The problem at this site is how to cover a long, mostly hydrophobic stretch of helix, with large aromatic side chains to bury and charged and amide groups scattered among them. A binder has to fit the greasy parts closely without leaving the polar ones in poor company. The target is a bacterial ArsR family transcriptional regulator, and the binder is a helical miniprotein of 86 residues.

Target sequence: METYQTAFAALGDPTRREIFTLLVARPRAVGEIAAELPVSRPAVSQHLKVLKEARLVRVEAEGTRRRYSVDHVGVAAMRDYLDDVWGQALANFAAVVEET

Starting binder: MSILEKLFDEFLSFSGLSKEEKEIAKLLFSSAVNGKNEEVAEIIIERFSFFSKEDLIKLLGKLRSIFSEAESYILTKLMLDVKENQ

Backbone model:
């Protein structure tokens, strides 16, 4: 599955979007995220795994803790895909204009 | 319907485009998302042949603006408004 397809699927879940929003503001550990949302720590970890596999977040070890932050690879892939979609849509319509 | 198509349809509901213009925009976007671009041109030509070339040129300009605004709306709704250029 293409990186952008995985990323859009990962952000289809409202809870994962809330988690992602927290990480956009600043990096956080699992416990920090769980403290701010009505979501259990195991559920937060599961959501973070999906976001990480989509390359929307990345993780770094800080001593005995894991700290999550935004991964711009997945974000850039989503933005690039939308730019391509608009380009294709406009090119298709420009072709219609030319034939008229 | 994909989350992208759903969000684009939401955006179009307050875009100010006419009913026919919205239909064209939805067809173009959906076809691009689903990889069916060759089919949409033929459909538009057949179903919207009453548009003059001048009208289509004006709509092309509107769509450039509308698609840019739609991208911002979709990314914001998906919480992807990451400020890479701030």
């Amino acid at each position: 599955m293409e990186t952008y397809q995985t990323a859009f699927a990962a952000l289809g879940d409202p809870t994962r979007r809330e988690i992602f929003t927290l990480l956009v503001a600043r990096p956080r550990a699992v416990g920090e995220i769980a403290a701010e949302l009505p979501v259990s720590r195991p559920a937060v970890s599961q959501h973070l795994k999906v976001l990480k596999e989509a390359r929307l977040v990345r993780v770094e070890a800080e001593g005995t803790r894991r700290r999550y932050s935004v991964d711009h690879v997945g974000v850039a892939a989503m933005r690039d895909y939308l730019d391509d979609v608009w380009g294709q849509a406009l090119a298709n319509f420009a072709a219609v204009v030319e034939e008229t | 319907m994909s989350i992208l198509e759903k969000l684009f349809d939401e955006f179009l509901s307050f875009s100010g485009l006419s009913k026919e213009e919205k239909e064209i925009a939805k067809l173009l976007f959906s076809s691009a998302v689903n990889g069916k671009n060759e089919e949409v041109a033929e459909i538009i030509i057949e179903r919207f042949s009453f548009f003059s070339k001048e009208d289509l040129i004006k709509l092309l300009g509107k769509l450039r603006s509308i698609f840019s605004e739609a991208e911002s709306y979709i990314l914001t709704k998906l919480m992807l408004d990451v400020k890479e250029n701030q």

All structures and effects on binding described here are computed, not measured. Each variant is built on the running best, which at first is the starting binder.

The first variant changes L to K at position 80 and E to K at position 84, in the binder's tail. L80 lies against target L11, F20 and M78, and E84 forms a salt bridge with target R79. Predicted binding is about the same, so neither edit is kept. K80 touches target T21 and K84 has no steady partner, suggesting that the original contacts are dispensable.

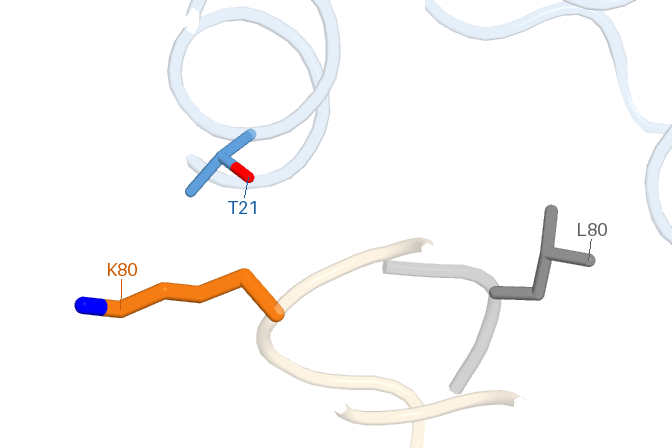
L to K at position 80 beside target T21, with the old side chain in gray (overlaid on the new pose), the new one in orange and the target in blue. Dashes in these pictures mark polar contacts in a single prediction; the text goes by what most predictions agree on, which may be fewer bonds.

Next is L to R at position 56, in helix 4, where the leucine touches target F93 and T100. The variant ranks level with the start and is set aside. Arginine gives up F93 but hydrogen-bonds to T100, plausibly an even trade.

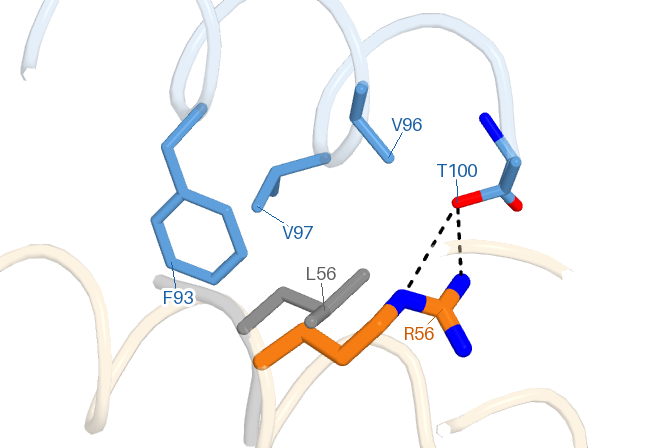
L to R at position 56, with target F93, V96, V97 and T100.

N to L at position 37 and E to F at position 71 replace two polar residues. N37 hydrogen-bonds to target Q88 and N92, while E71 touches target L82, hydrogen-bonds to W86 and sits near the like-charged D83. The pair is predicted to impair binding. The binder shifts, L37 rests on target Q88 and A89, and F71 meets L82 and D83 but loses W86. Lost side-chain hydrogen bonds are a likely cost.

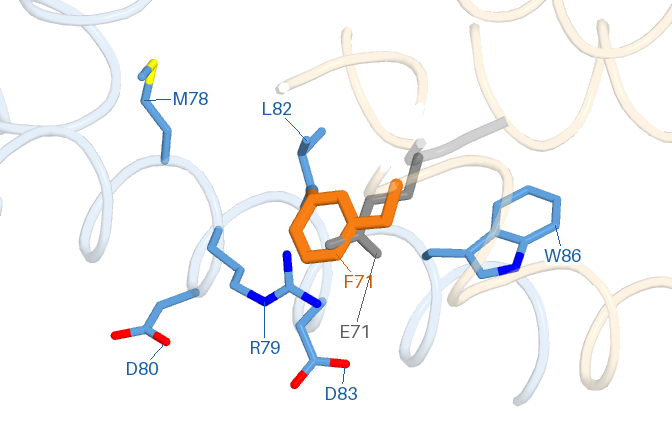
E to F at position 71, with target residues including L82, D83 and W86.

Another variant puts E to W at position 71 together with L to W at position 63, where leucine contacts target F93. It ranks worse. W63 finds no steady contact, and W71 touches target L82 and D83 without W86, so the larger rings seem to cover the target's aromatics less well.

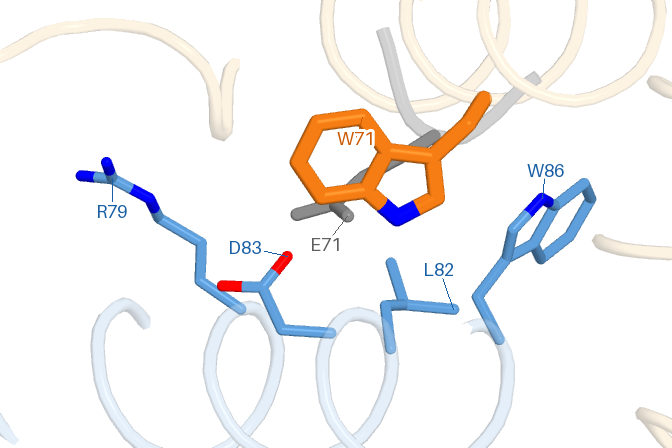
E to W at position 71, with target R79, L82, D83 and W86.

K to S at position 77 alters a helix 4 residue with no lasting target contact. Predicted binding hardly moves, and the edit is dropped. Serine makes no contact either, which probably explains the indifference.

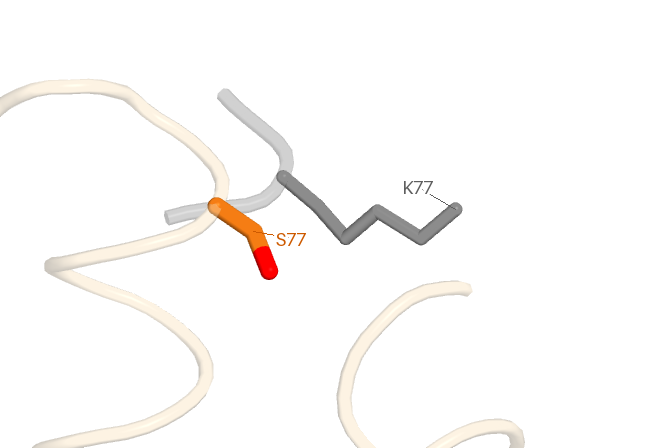
K to S at position 77, with no target residue near enough to draw.

I to K at position 57 comes with L to A at position 60. I57 touches target V97, and L60 touches target F93 and A94. The ranking is essentially unchanged, and the start remains the running best. K57 still reaches V97 and A60 still reaches F93, so neither position appears to need a large hydrophobe.

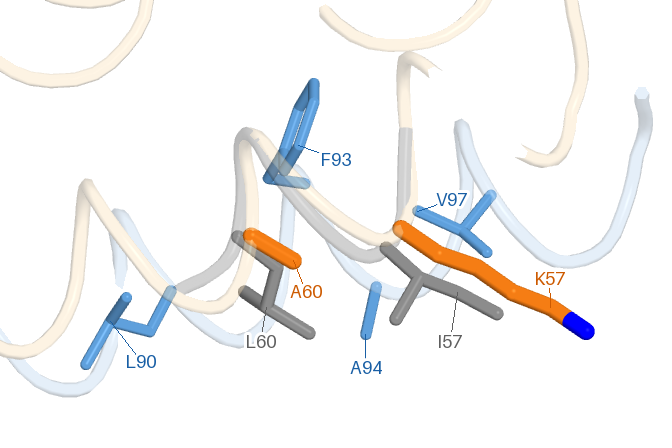
L to A at position 60 and I to K at position 57, with target L90, F93, A94 and V97.

In helix 2, A to V at position 32 enlarges a residue facing target V85 and A89. This is predicted to improve binding, and it becomes the running best. Valine keeps both contacts and adds target Q88, probably filling spare room against the helix.

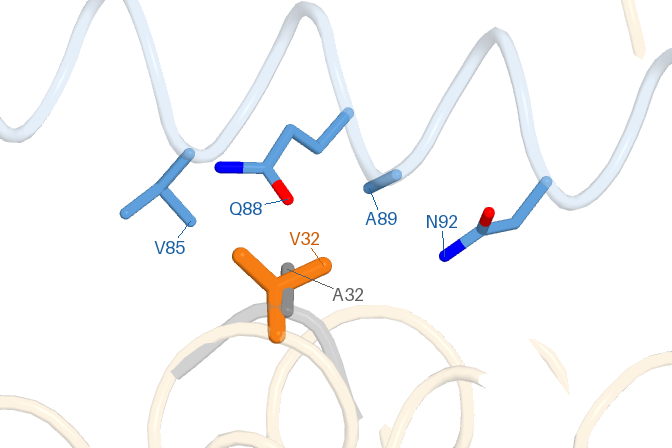
A to V at position 32, with target V85, Q88, A89 and N92.

On that background, N to L at position 37 is paired with L to F at position 78. N37 now hydrogen-bonds to target N92, and L78 sits against target F8 and L11. Predicted binding is much weaker. L37 only grazes target Q88 and N92, and F78 retains just L11. Either the missing hydrogen bond or a poorly fitting ring could be responsible.

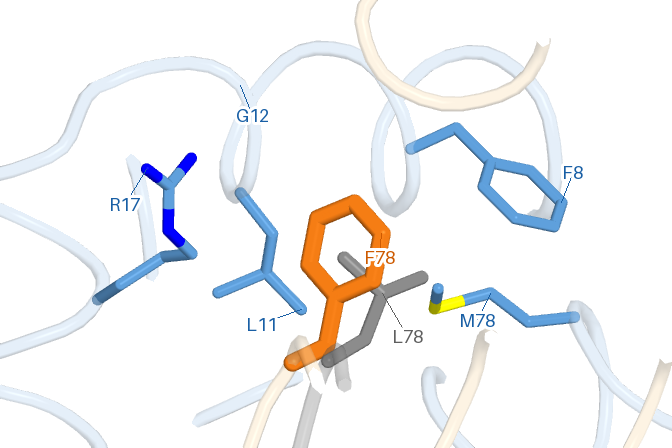
L to F at position 78, with target F8, L11, G12, R17 and M78.

The next edits are L to I at position 56 and K to Q at position 77. L56 spans target F93 and T100, whereas K77 just brushes target R17. The variant ranks far worse. I56 touches target F93 and V97, the binder's K53 and I57 lose V97, and Q77 has no steady contact. Since serine is tolerated at 77, I suspect the beta-branched isoleucine, though it is not tested alone.

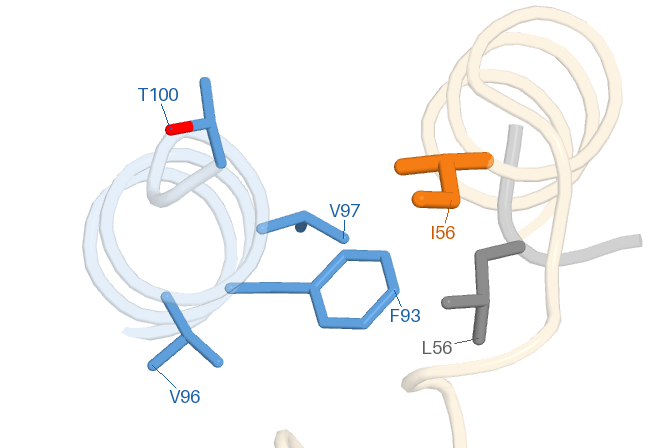
L to I at position 56, with target F93, V96, V97 and T100.

L to F at position 28 accompanies E to D at position 71. L28 contacts target N92 and F93, and E71 contacts target L82 and W86. The result is a much poorer predicted binder. The pose moves, with F28 on target A89 and F93, while D71 keeps the W86 hydrogen bond but loses L82 and stays near target D83. Crowding at 28 and shorter reach at 71 may both contribute.

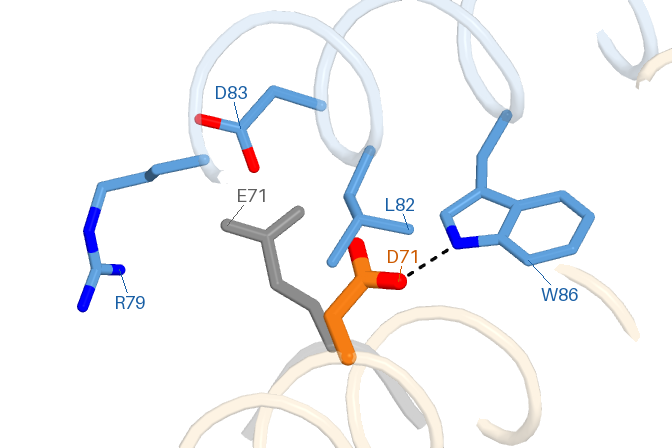
E to D at position 71, with target R79, L82, D83 and W86.

E to H at position 71 replaces that same glutamate beside target D83, along with T to S at position 76, which has no steady contact. Predicted binding is much stronger, and both edits enter the running best. H71 touches target L82, D83 and W86 and keeps the hydrogen bond to W86, while S76 stays off the interface. Histidine likely removes charge repulsion while preserving that bond, although a contribution from serine cannot be excluded.

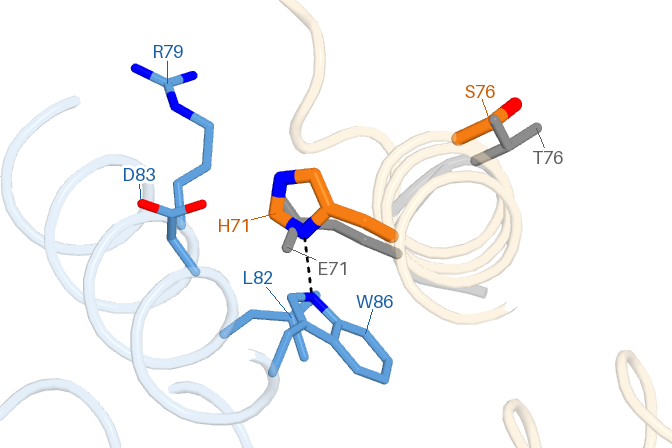
E to H at position 71 and T to S at position 76, with target R79, L82, D83 and W86.

F to Y at position 67 adds a hydroxyl to a ring lying on target W86, A89 and L90. It ranks about the same and is not kept. Tyrosine has the same partners, so the hydroxyl apparently adds little.

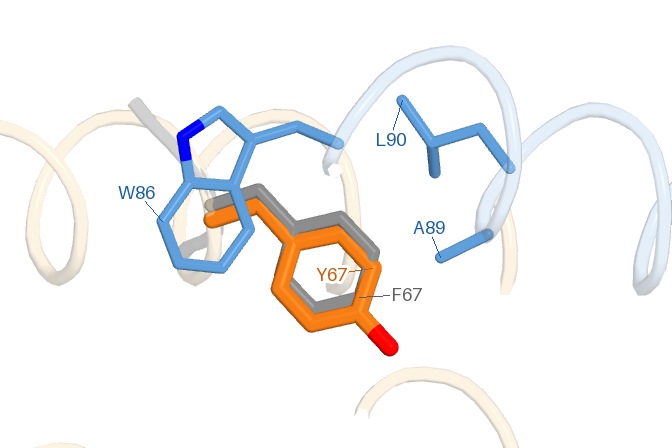
F to Y at position 67, with target W86, A89 and L90.

Then come L to F at position 56 and L to R at position 60. Both leucines touch target F93, with L56 also on target T100 and L60 on target A94. This variant ranks better and becomes the running best. F56 covers target F93, V96 and T100, R60 lies along F93 and V97, and the binder's K53 gains hydrogen bonds to the backbone of V97 and T100. Fuller coverage of the helix end may explain the gain, which belongs to the pair.

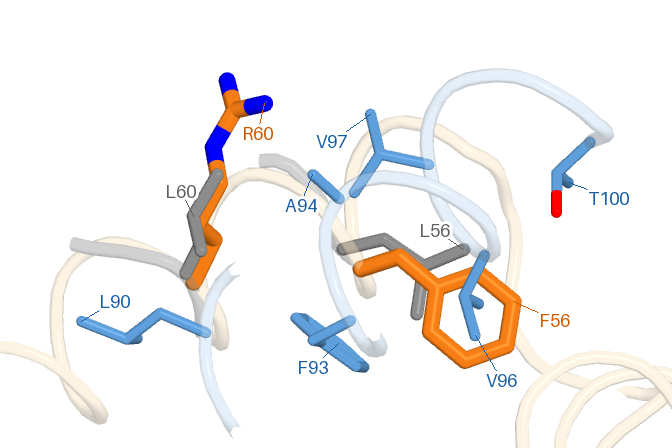
L to F at position 56 and L to R at position 60, with target residues including F93, V96, V97 and T100.

Back in the tail, M to I at position 79 replaces a methionine resting on target F20, T21 and V24. This edit alone is predicted to impair binding greatly. I79 keeps F20 but turns to target M78 and R79, and the binder's H71 loses contact with target D83. The patch seems to suit a long, flexible chain better than a branched one.

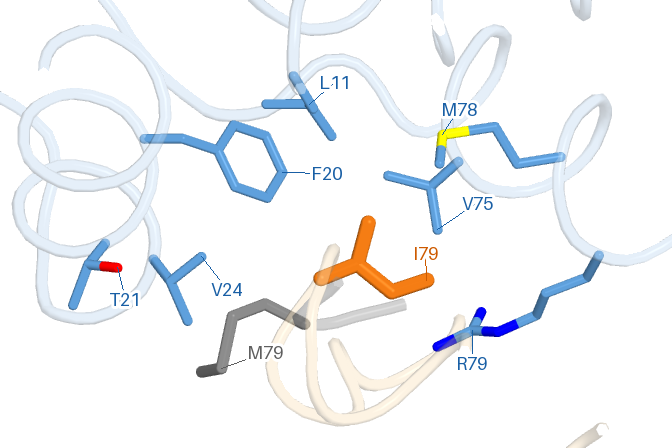
M to I at position 79, with target residues including F20, T21, V24, M78 and R79.

A to K at position 41 is combined with S to E at position 72. A41, in helix 3, skims target N92, A95 and V96, and S72 has no steady partner. Predicted binding is weaker. K41 lies on A95 and V96 and forms a salt bridge with target E99, while E72 stays unengaged, so the new contacts offer no clear cause.

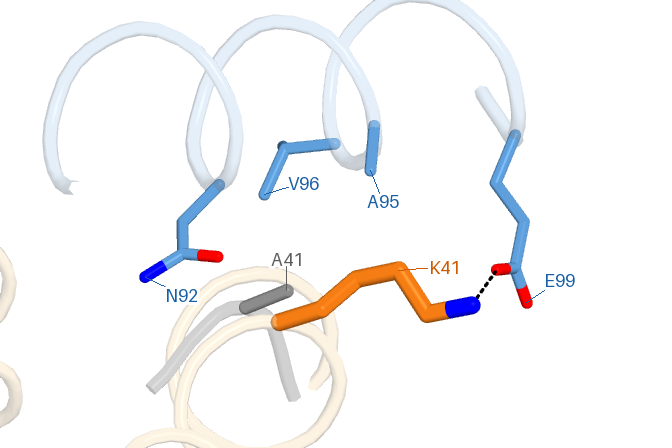
A to K at position 41, with target N92, A95, V96 and E99.

Taken alone, A to K at position 41 replaces the same lightly touching alanine. It also ranks worse than the running best, with the same salt bridge, so the lysine is enough to cause a loss. The binder's N37 stops packing against target N92 and its I45 leaves target V96, suggesting that disturbed neighbors outweigh the charge pair.

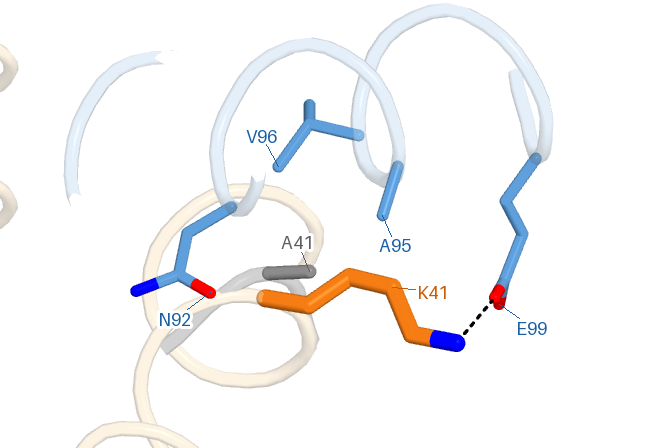
A to K at position 41 as a single edit, with target N92, A95, V96 and E99.

I to L at position 45 is tried with M to I at position 79. I45 touches target V96 and E99, and M79 covers target F20, T21 and V24. The variant is a poorer predicted binder. L45 keeps only V96, and I79 again abandons T21 and V24, which probably accounts for the decline given its effect alone.

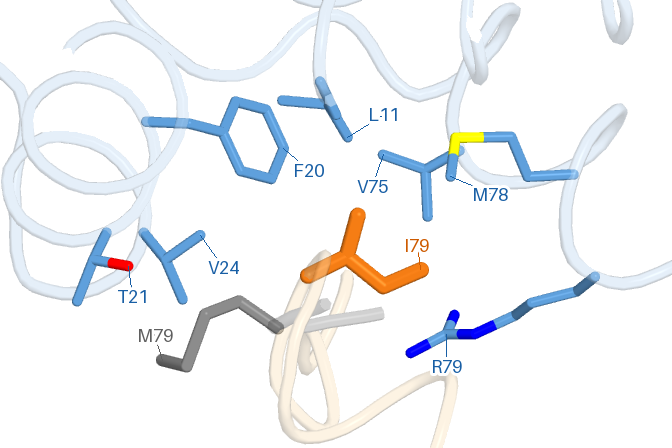
M to I at position 79, with target residues including F20, V75, M78 and R79.

I to Q at position 3, in helix 1, is joined by F to Y at position 67. I3 contacts target F8, and F67 contacts target W86, A89 and L90. The pair ranks far worse. Y67 keeps those partners, but Q3 makes only glancing contact around target F8. As tyrosine alone is neutral on an earlier background, lost hydrophobic packing at position 3 is the likelier cause.

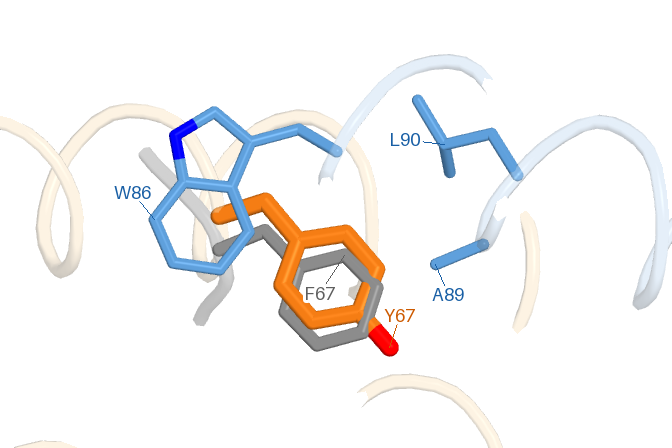
F to Y at position 67, with target W86, A89 and L90.

The best design overall carries A to V at position 32, L to F at position 56, L to R at position 60, E to H at position 71 and T to S at position 76. Its predicted binding is far stronger than that of the start, and its interface is modelled with confidence.

Final binder: MSILEKLFDEFLSFSGLSKEEKEIAKLLFSSVVNGKNEEVAEIIIERFSFFSKEDFIKLRGKLRSIFSEAHSYILSKLMLDVKENQ

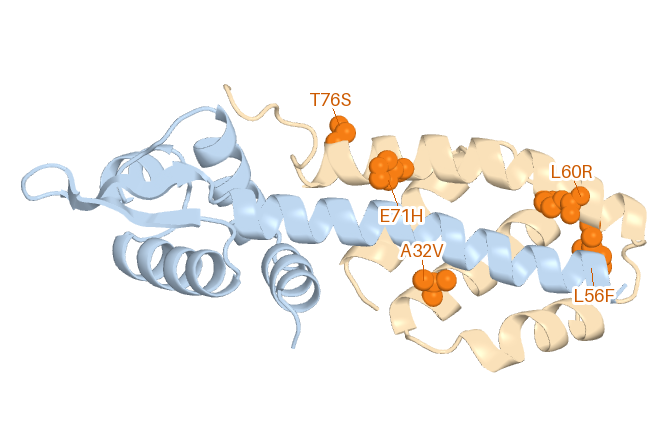
The final complex, with the target in pale blue, the binder in pale orange and the side chains that differ from the start as orange spheres.

The predictions favor a hydrophobic cradle around target W86 and F93. Binder F8, F29, F67 and I74 surround the first, and I24, L28, F56, L59 and L63 surround the second, with a compact valine at 32 between them. At binder position 71 they favor a side chain like histidine, which can hydrogen-bond to target W86 without bringing negative charge to D83. They also favor keeping the binder's amide at 37, its hydrophobes at 3 and 78 and its flexible methionine at 79, while positions 57, 60, 80 and 84 appear more forgiving. The clearest things to avoid are isoleucine at 79 and lysine at 41. On the less direct evidence of paired edits, the predictions also disfavor leucine at 37, isoleucine at 56, glutamine at 3, aromatic rings at 28, 63 or 78, and phenylalanine, tryptophan or aspartate at 71.